The target is YhcF, a GntR-family DNA-binding transcriptional regulator from Actinomycetes.

Target sequence: MITVHPNSGIPPYEQIRRQLQELIHTGQLLHGTRLPTVRRLAADLGLASNTVARAYRELESDGIVETRGRAGTIVAFSNDQARSDVEMAAADFAALTRRLGVQPTHAIQMVEIALREATA

Starting nanobody, numbered sequentially: QVQLVESGGGLVQPGGSLRLSCAASGFTFGDYSLAWFRQAPGKEREGVSWLLEFLGLKTYVDSVKDRFTISRHNANNTVYLQMNMLKPEDTAIYYCAADNIYDDDIPDDEFEYWGQGTQVTVSS

Folding the sequences together gives this model.
């Protein structure tokens, strides 16, 4: 659900950007979903088209959405993509440990140490 | 073919209430923005309330905030405008309108489909 408060001290384009990003990151707007046109959303919010267009451009700059010509603006972010990247890194690590003969239990310890040091 | 049919207009005294209905057919609600407009005699048509179901967005012109409520009933494809605390200046023909949320080939601020209108008169 999106709500824009014109007098909140936060520019309207930033309010739109944040709320759309939150909907996308929480899975309420899924990867591949088509967003409303800039003109439609702007008209329904009572805002200038360039305000909504700026929000869409900033989302696109961050890789959250993608402009696909006549197909419009599409949600490009996916929790599945981020998970896939981590899964691929894990598979590469497992392959490395096999090539080098590292015992699985030692490999797990190495990951635990690395994760703890990343949080330090 | 999108079709919109308004009902629920009538004569009411100041302070009274009416509920307008817009029976909609020929489209999926999530693909359309719906709105209520009104036009008083001698004045330009003005937007009153907007419903963008895709994002759960409901918007109102300032003059009707806290008095009017737009809603949708899933079971019968009907959009409602509940109008409370009616004033003489709310007297107008009220129109239901719909527009595809993905279509760029009409001018900004316009809606592609319109109902025939229903008269609301607020008078002593």
């Amino acid at each position: 659900m999106i709500t824009v408060h014109p007098n909140s001290g936060i520019p309207p384009y930033e309010q739109i950007r944040r709320q759309l990003q939150e909907l996308i990151h929480t899975g309420q707007l899924l990867h591949g979903t088509r967003l409303p046109t800039v003109r439609r959303l702007a008209a329904d919010l009572g805002l200038a088209s360039n305000t909504v267009a700026r929000a869409y451009r900033e989302l696109e700059s961050d890789g959250i959405v993608e402009t696909r010509g006549r197909a419009g603006t599409i949600v490009a972010f996916s929790n599945d993509q981020a998970r896939s990247d981590v899964e691929m890194a894990a598979a590469d690590f497992a392959a490395l440990t096999r090539r080098l003969g590292v015992q699985p239990t030692h490999a797990i310890q190495m990951v635990e140490i690395a994760l703890r040091e990343a949080t330090a | 073919q999108v079709q919109l049919v308004e009902s629920g207009g009538g004569l009411v005294q100041p302070g009274g209430s009416l509920r307008l209905s817009c029976a909609a057919s020929g489209f999926t609600f999530g693909d359309y923005s719906l709105a209520w407009f009104r036009q008083a005699p001698g004045k330009e048509r003005e937007g009153v309330s907007w419903l963008l179901e895709f994002l759960g967005l409901k918007t109102y012109v300032d003059s009707v905030k806290d008095r009017f409520t737009i809603s949708r009933h899933n079971a019968n494809n009907t959009v409602y405008l509940q109008m409370n605390m009616l004033k003489p200046e709310d007297t107008a023909i009220y129109y239901c309108a719909a527009d595809n949320i993905y279509d760029d080939d009409i001018p900004d601020d316009e809606f592609e489909y319109w109902g025939q209108g229903t008269q609301v008169t607020v008078s002593s």

All structures here are computed, and every effect comes from comparing predicted interfaces rather than from measurement.

## Round 1: L55I

L55I, in CDR2, is predicted to be strongly deleterious. The leucine rests against target I2 and L41 and shares a backbone hydrogen bond with I2. With isoleucine, no reliable complex emerges. Both are hydrophobic, so branching nearer the backbone may be the problem.

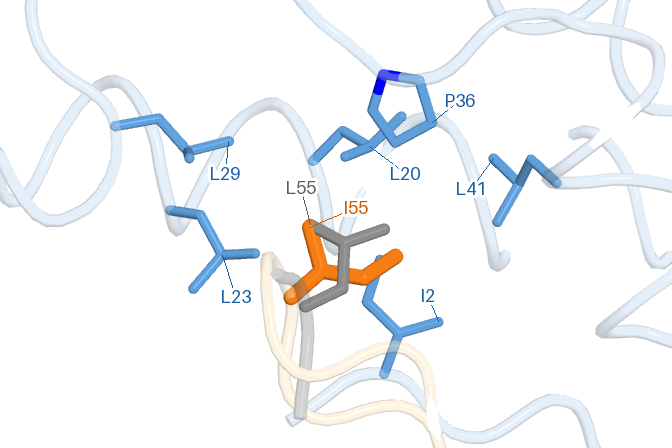
L55I near target I2, L41 and neighbors, with the old side chain gray, the new one orange and target residues blue. Here and below, any dashes link polar atoms that lie close in one sampled model; the text goes by what most predictions agree on, which may be fewer bonds.

## Round 2: D103N

D103N, in CDR3, is predicted to improve binding and becomes the reference. Either residue hydrogen-bonds to target R39 through its backbone, so the local contact does not explain the gain. Nearby, binder P107 adds a backbone bond to R39, and binder Y102 reaches target P36.

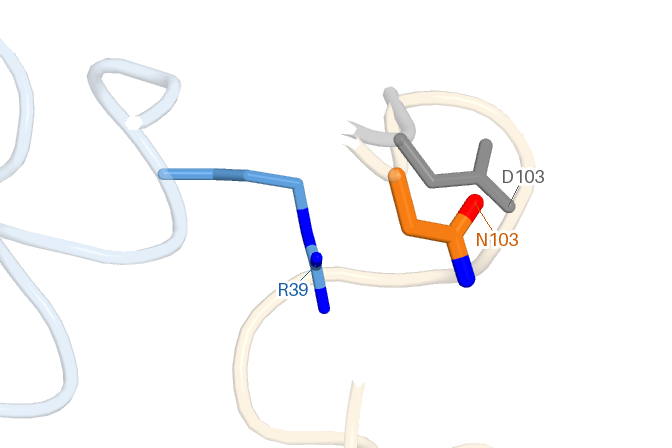
D103N beside target R39.

## Round 3: L57H/I106N

With L57H/I106N, we expect a much weaker binder. In CDR2, L57 lies against target D44 and L45; in CDR3, I106 lies against target R39. Both become more polar, and the binding mode turns uncertain. Either could be responsible.

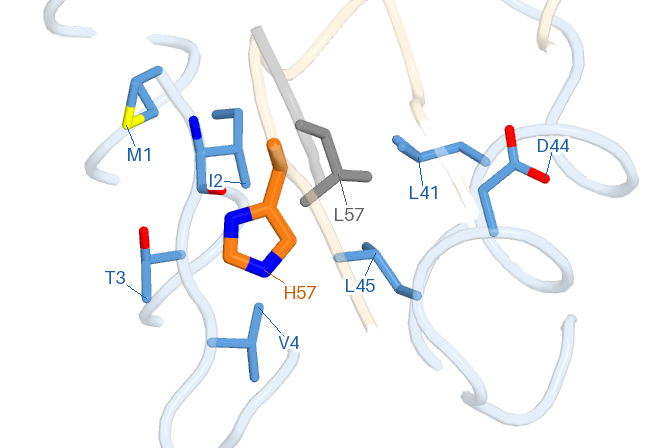
L57H, laid onto the reference pose, near target I2, D44 and L45.

## Round 4: L57F

L57F alone is predicted to impair binding severely. Again the nanobody has no dependable placement. Phenylalanine is still hydrophobic, which suggests that the space beside target D44 and L45 accommodates a ring poorly.

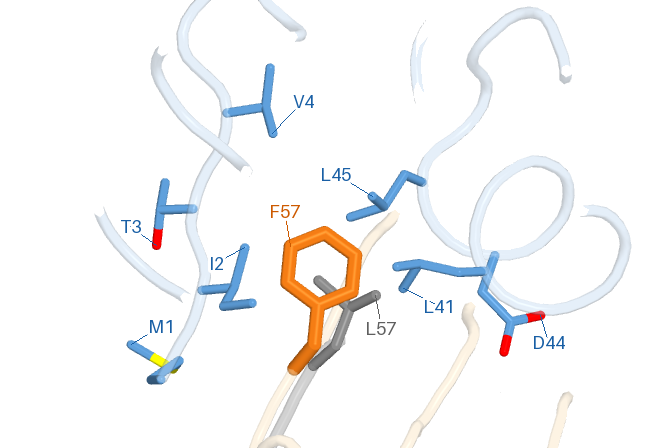
L57F near target I2, D44 and L45.

## Round 5: L55I/D108N

The pair L55I/D108N is predicted to be highly deleterious. I55 keeps target I2 and picks up L29, but loses L20, L41 and the backbone bond. In CDR3, N108 still touches target R39 but cannot form the aspartate's salt bridge. Given round 1, L55I could account for the drop by itself.

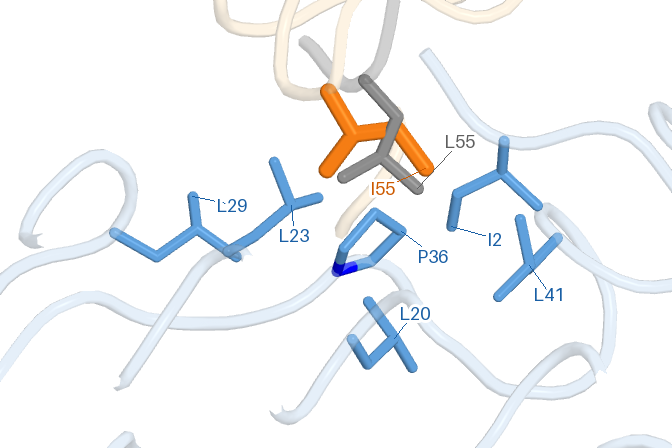
L55I among target I2, L20, L29 and L41.

## Round 6: L52N

L52N is expected to give a far weaker binder. This CDR2 leucine only grazes target P36, L41 and D44, yet replacing it leaves no credible complex. An amide may be poorly satisfied in these largely nonpolar surroundings.

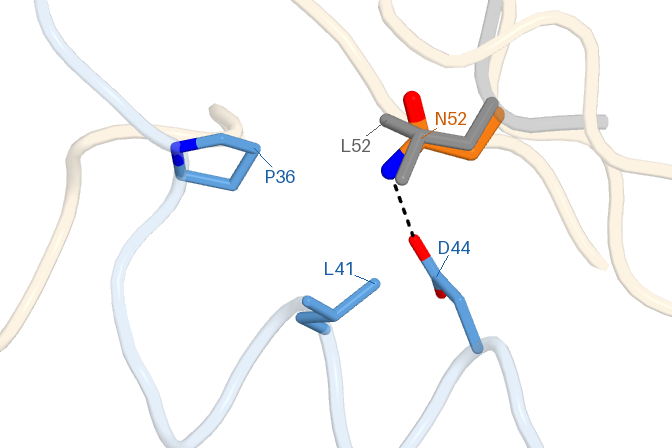
L52N near target P36, L41 and D44.

## Round 7: F54L

For F54L, the prediction is a large improvement in binding, and we carry it forward. The CDR2 phenylalanine contacts target L29, T33 and P36; leucine gives up T33. Meanwhile, binder L52 settles against P36, and binder L55 reaches L29 and P36.

The smaller side chain probably lets its neighbors fit more closely. The gain comes despite losing the L55 backbone bond and the D108 salt bridge, so neither appears essential.

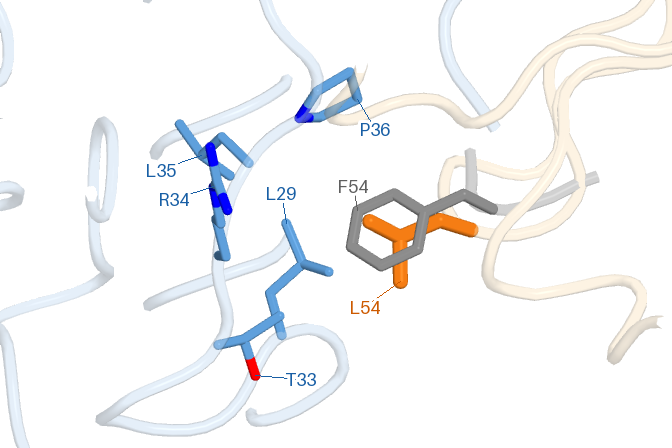
F54L beside target L29, T33 and P36.

## Round 8: S33Y/Y102W

Together, S33Y/Y102W are predicted to impair binding greatly. In CDR1, S33 touches target R40 and hydrogen-bonds to D44. In CDR3, Y102 lies along target R34 and L35. Enlarging both leaves the pose unresolved, and this round cannot separate their effects.

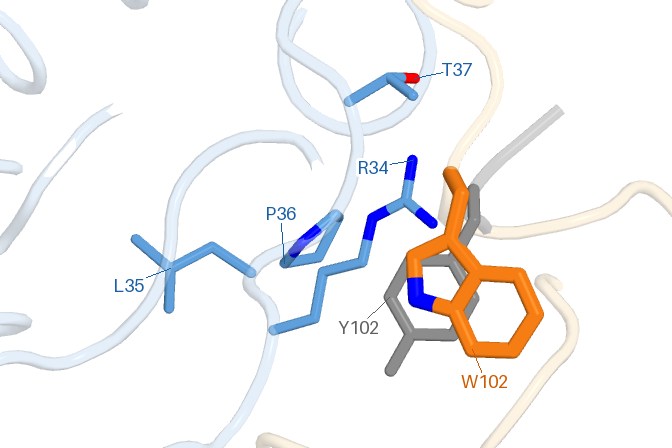
Y102W, laid onto the reference pose, beside target R34, L35 and P36.

## Round 9: L52M/I106M

L52M/I106M is predicted to be beneficial, giving us a new reference. Where L52 contacts only target P36, M52 also reaches R40 and L41. M106 retains the contact with target R39 and adds a backbone hydrogen bond to it. Flexible methionines may follow this surface better, though neither change can be credited alone.

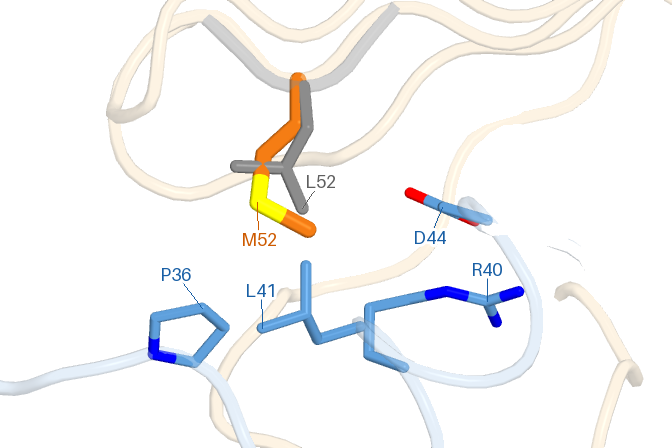
L52M among target P36, R40, L41 and D44.

## Round 10: G56E/Y102W

G56E/Y102W is predicted to be about neutral, so the reference stays. In CDR2, glutamate rests on target M1, which glycine only brushes. W102 hydrogen-bonds to the backbone of target R34 and L35, but gives up packing against L35 and P36. Tryptophan seems tolerable here, casting suspicion on S33Y in round 8.

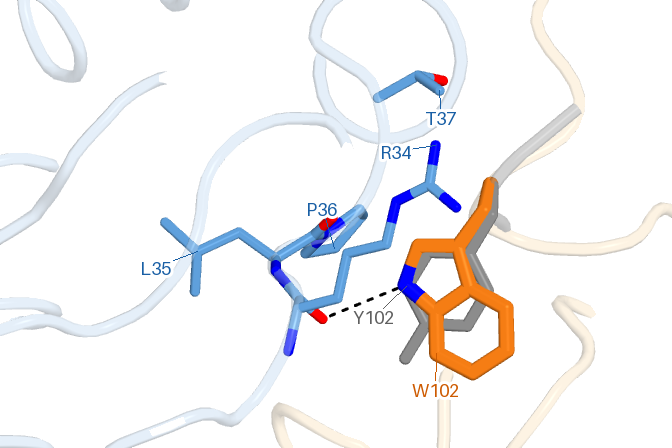
Y102W along target R34, L35, P36 and T37.

## Round 11: S33Y/N103D

We expect S33Y/N103D to be a much weaker binder. Y33 still contacts target R40 and bonds to D44, but binder W50 and T59 lose their hold on D44, and binder M52 leaves target L41. The backbone bond from position 103 moves from R39 to R40.

Tyrosine plausibly crowds out its neighbors, consistent with round 8. However, N103D also undoes an earlier gain, so the blame may be shared.

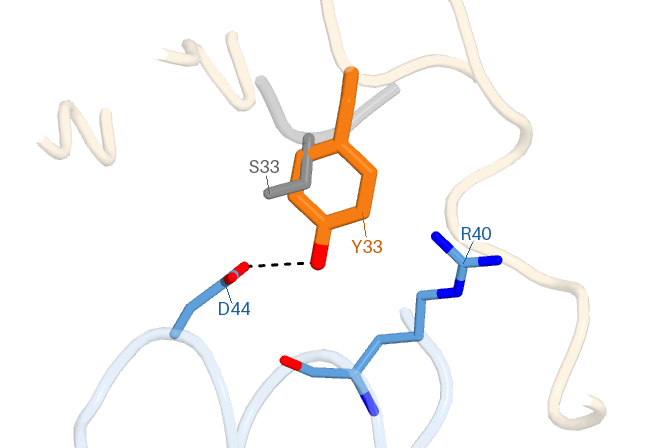
S33Y beside target R40 and D44.

## Round 12: L57I/Y102N

Binding is predicted to be essentially unchanged by L57I/Y102N, and neither change is kept. Isoleucine preserves the leucine's contacts with target I2 and L45, fitting a preference for aliphatic side chains. N102 touches less of the target loop than tyrosine, but stays against R34 and bonds to the L35 backbone. A ring appears optional here.

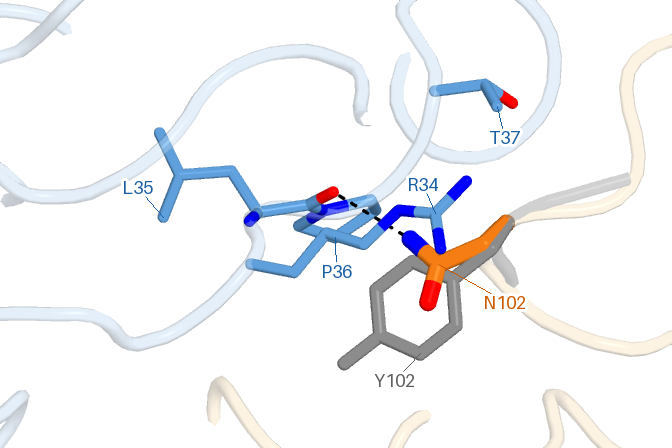
Y102N along target R34, L35, P36 and T37.

## Round 13: T59P

T59P is predicted to be deleterious. This CDR2 threonine hydrogen-bonds to the backbone of target D44 and leans on L45. Proline, which cannot donate a hydrogen bond, only skims D44; those lost interactions probably explain the decline.

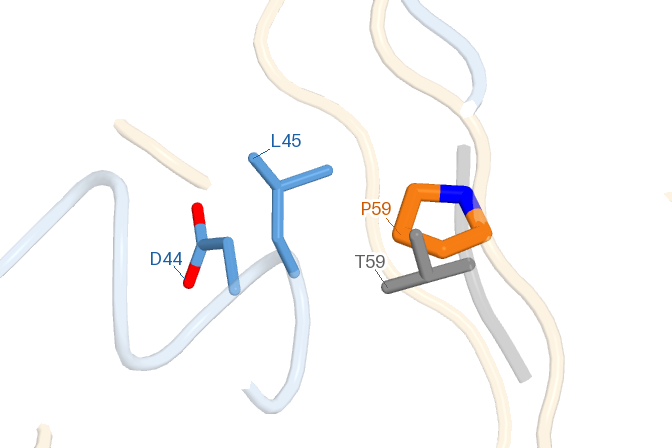
T59P beside target D44 and L45.

## Round 14: M106D

The predicted effect of M106D is roughly neutral, and methionine stays. Aspartate keeps the backbone bond to target R39 but loses the packing, and forms no salt bridge despite its charge. Other CDR3 contacts rearrange, perhaps compensating. Position 106 seems not to need a hydrophobic side chain.

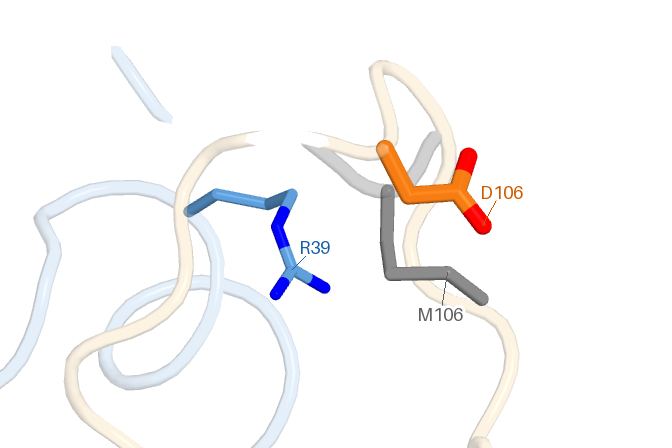
M106D beside target R39.

## Round 15: L54M/F111D

L54M/F111D is expected to bind far more weakly. Position 54 trades target L29 for P36, while position 111, in CDR3, loses its contact with target R40 and finds no stable replacement. The nanobody shifts, and binder D99 loses its salt bridge to R39. The phenylalanine may brace R40 in a way aspartate cannot, but L54M could also contribute.

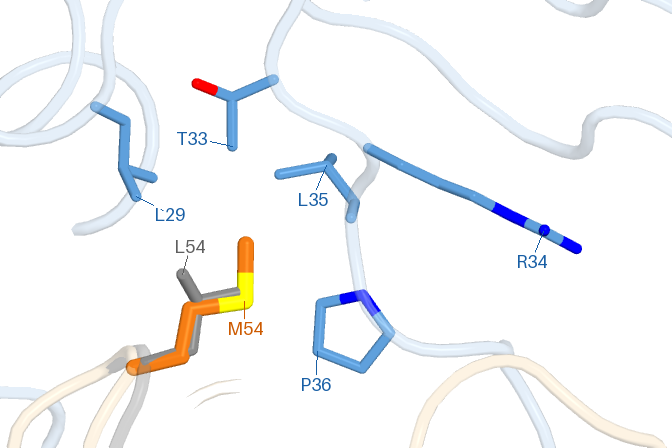
L54M near target L29 and P36.

## What the predictions favor

The best design is the round 9 reference, L52M/F54L/D103N/I106M. It has a confidently modelled interface and is expected to be a much stronger binder than the start.

Final sequence: QVQLVESGGGLVQPGGSLRLSCAASGFTFGDYSLAWFRQAPGKEREGVSWLMELLGLKTYVDSVKDRFTISRHNANNTVYLQMNMLKPEDTAIYYCAADNIYNDDMPDDEFEYWGQGTQVTVSS

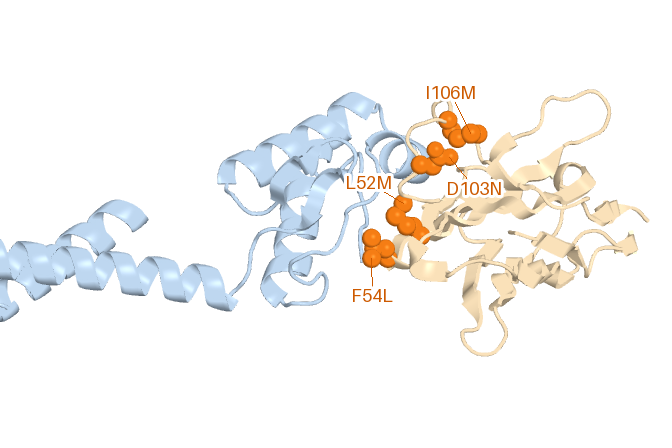
The final complex, target pale blue and binder pale orange, with side chains that differ from the start as orange spheres.

The predictions favor aliphatic CDR2 side chains against the hydrophobic patch of target I2, L20, L29, P36, L41 and L45: methionine at 52, leucine at 54 and 55, and leucine or isoleucine at 57. Shape matters, so avoid isoleucine at 55 and phenylalanine at 54 or 57, as well as asparagine at 52.

At target D44, they favor the hydrogen bonds of binder S33 and T59, with W50 alongside. Avoid proline at 59 and probably bulk at 33.

Target R39 and R40, on a helix, are held by binder D99's salt bridges, CDR3 backbone bonds and packing from I101 and F111, with I101 also bonding to target T37. Positions 102 and 106 appear tolerant, and neutral asparagine is preferred at 103. Although the arginines are positive, no added aspartate brings a predicted gain; the models favor close fit over extra negative charge.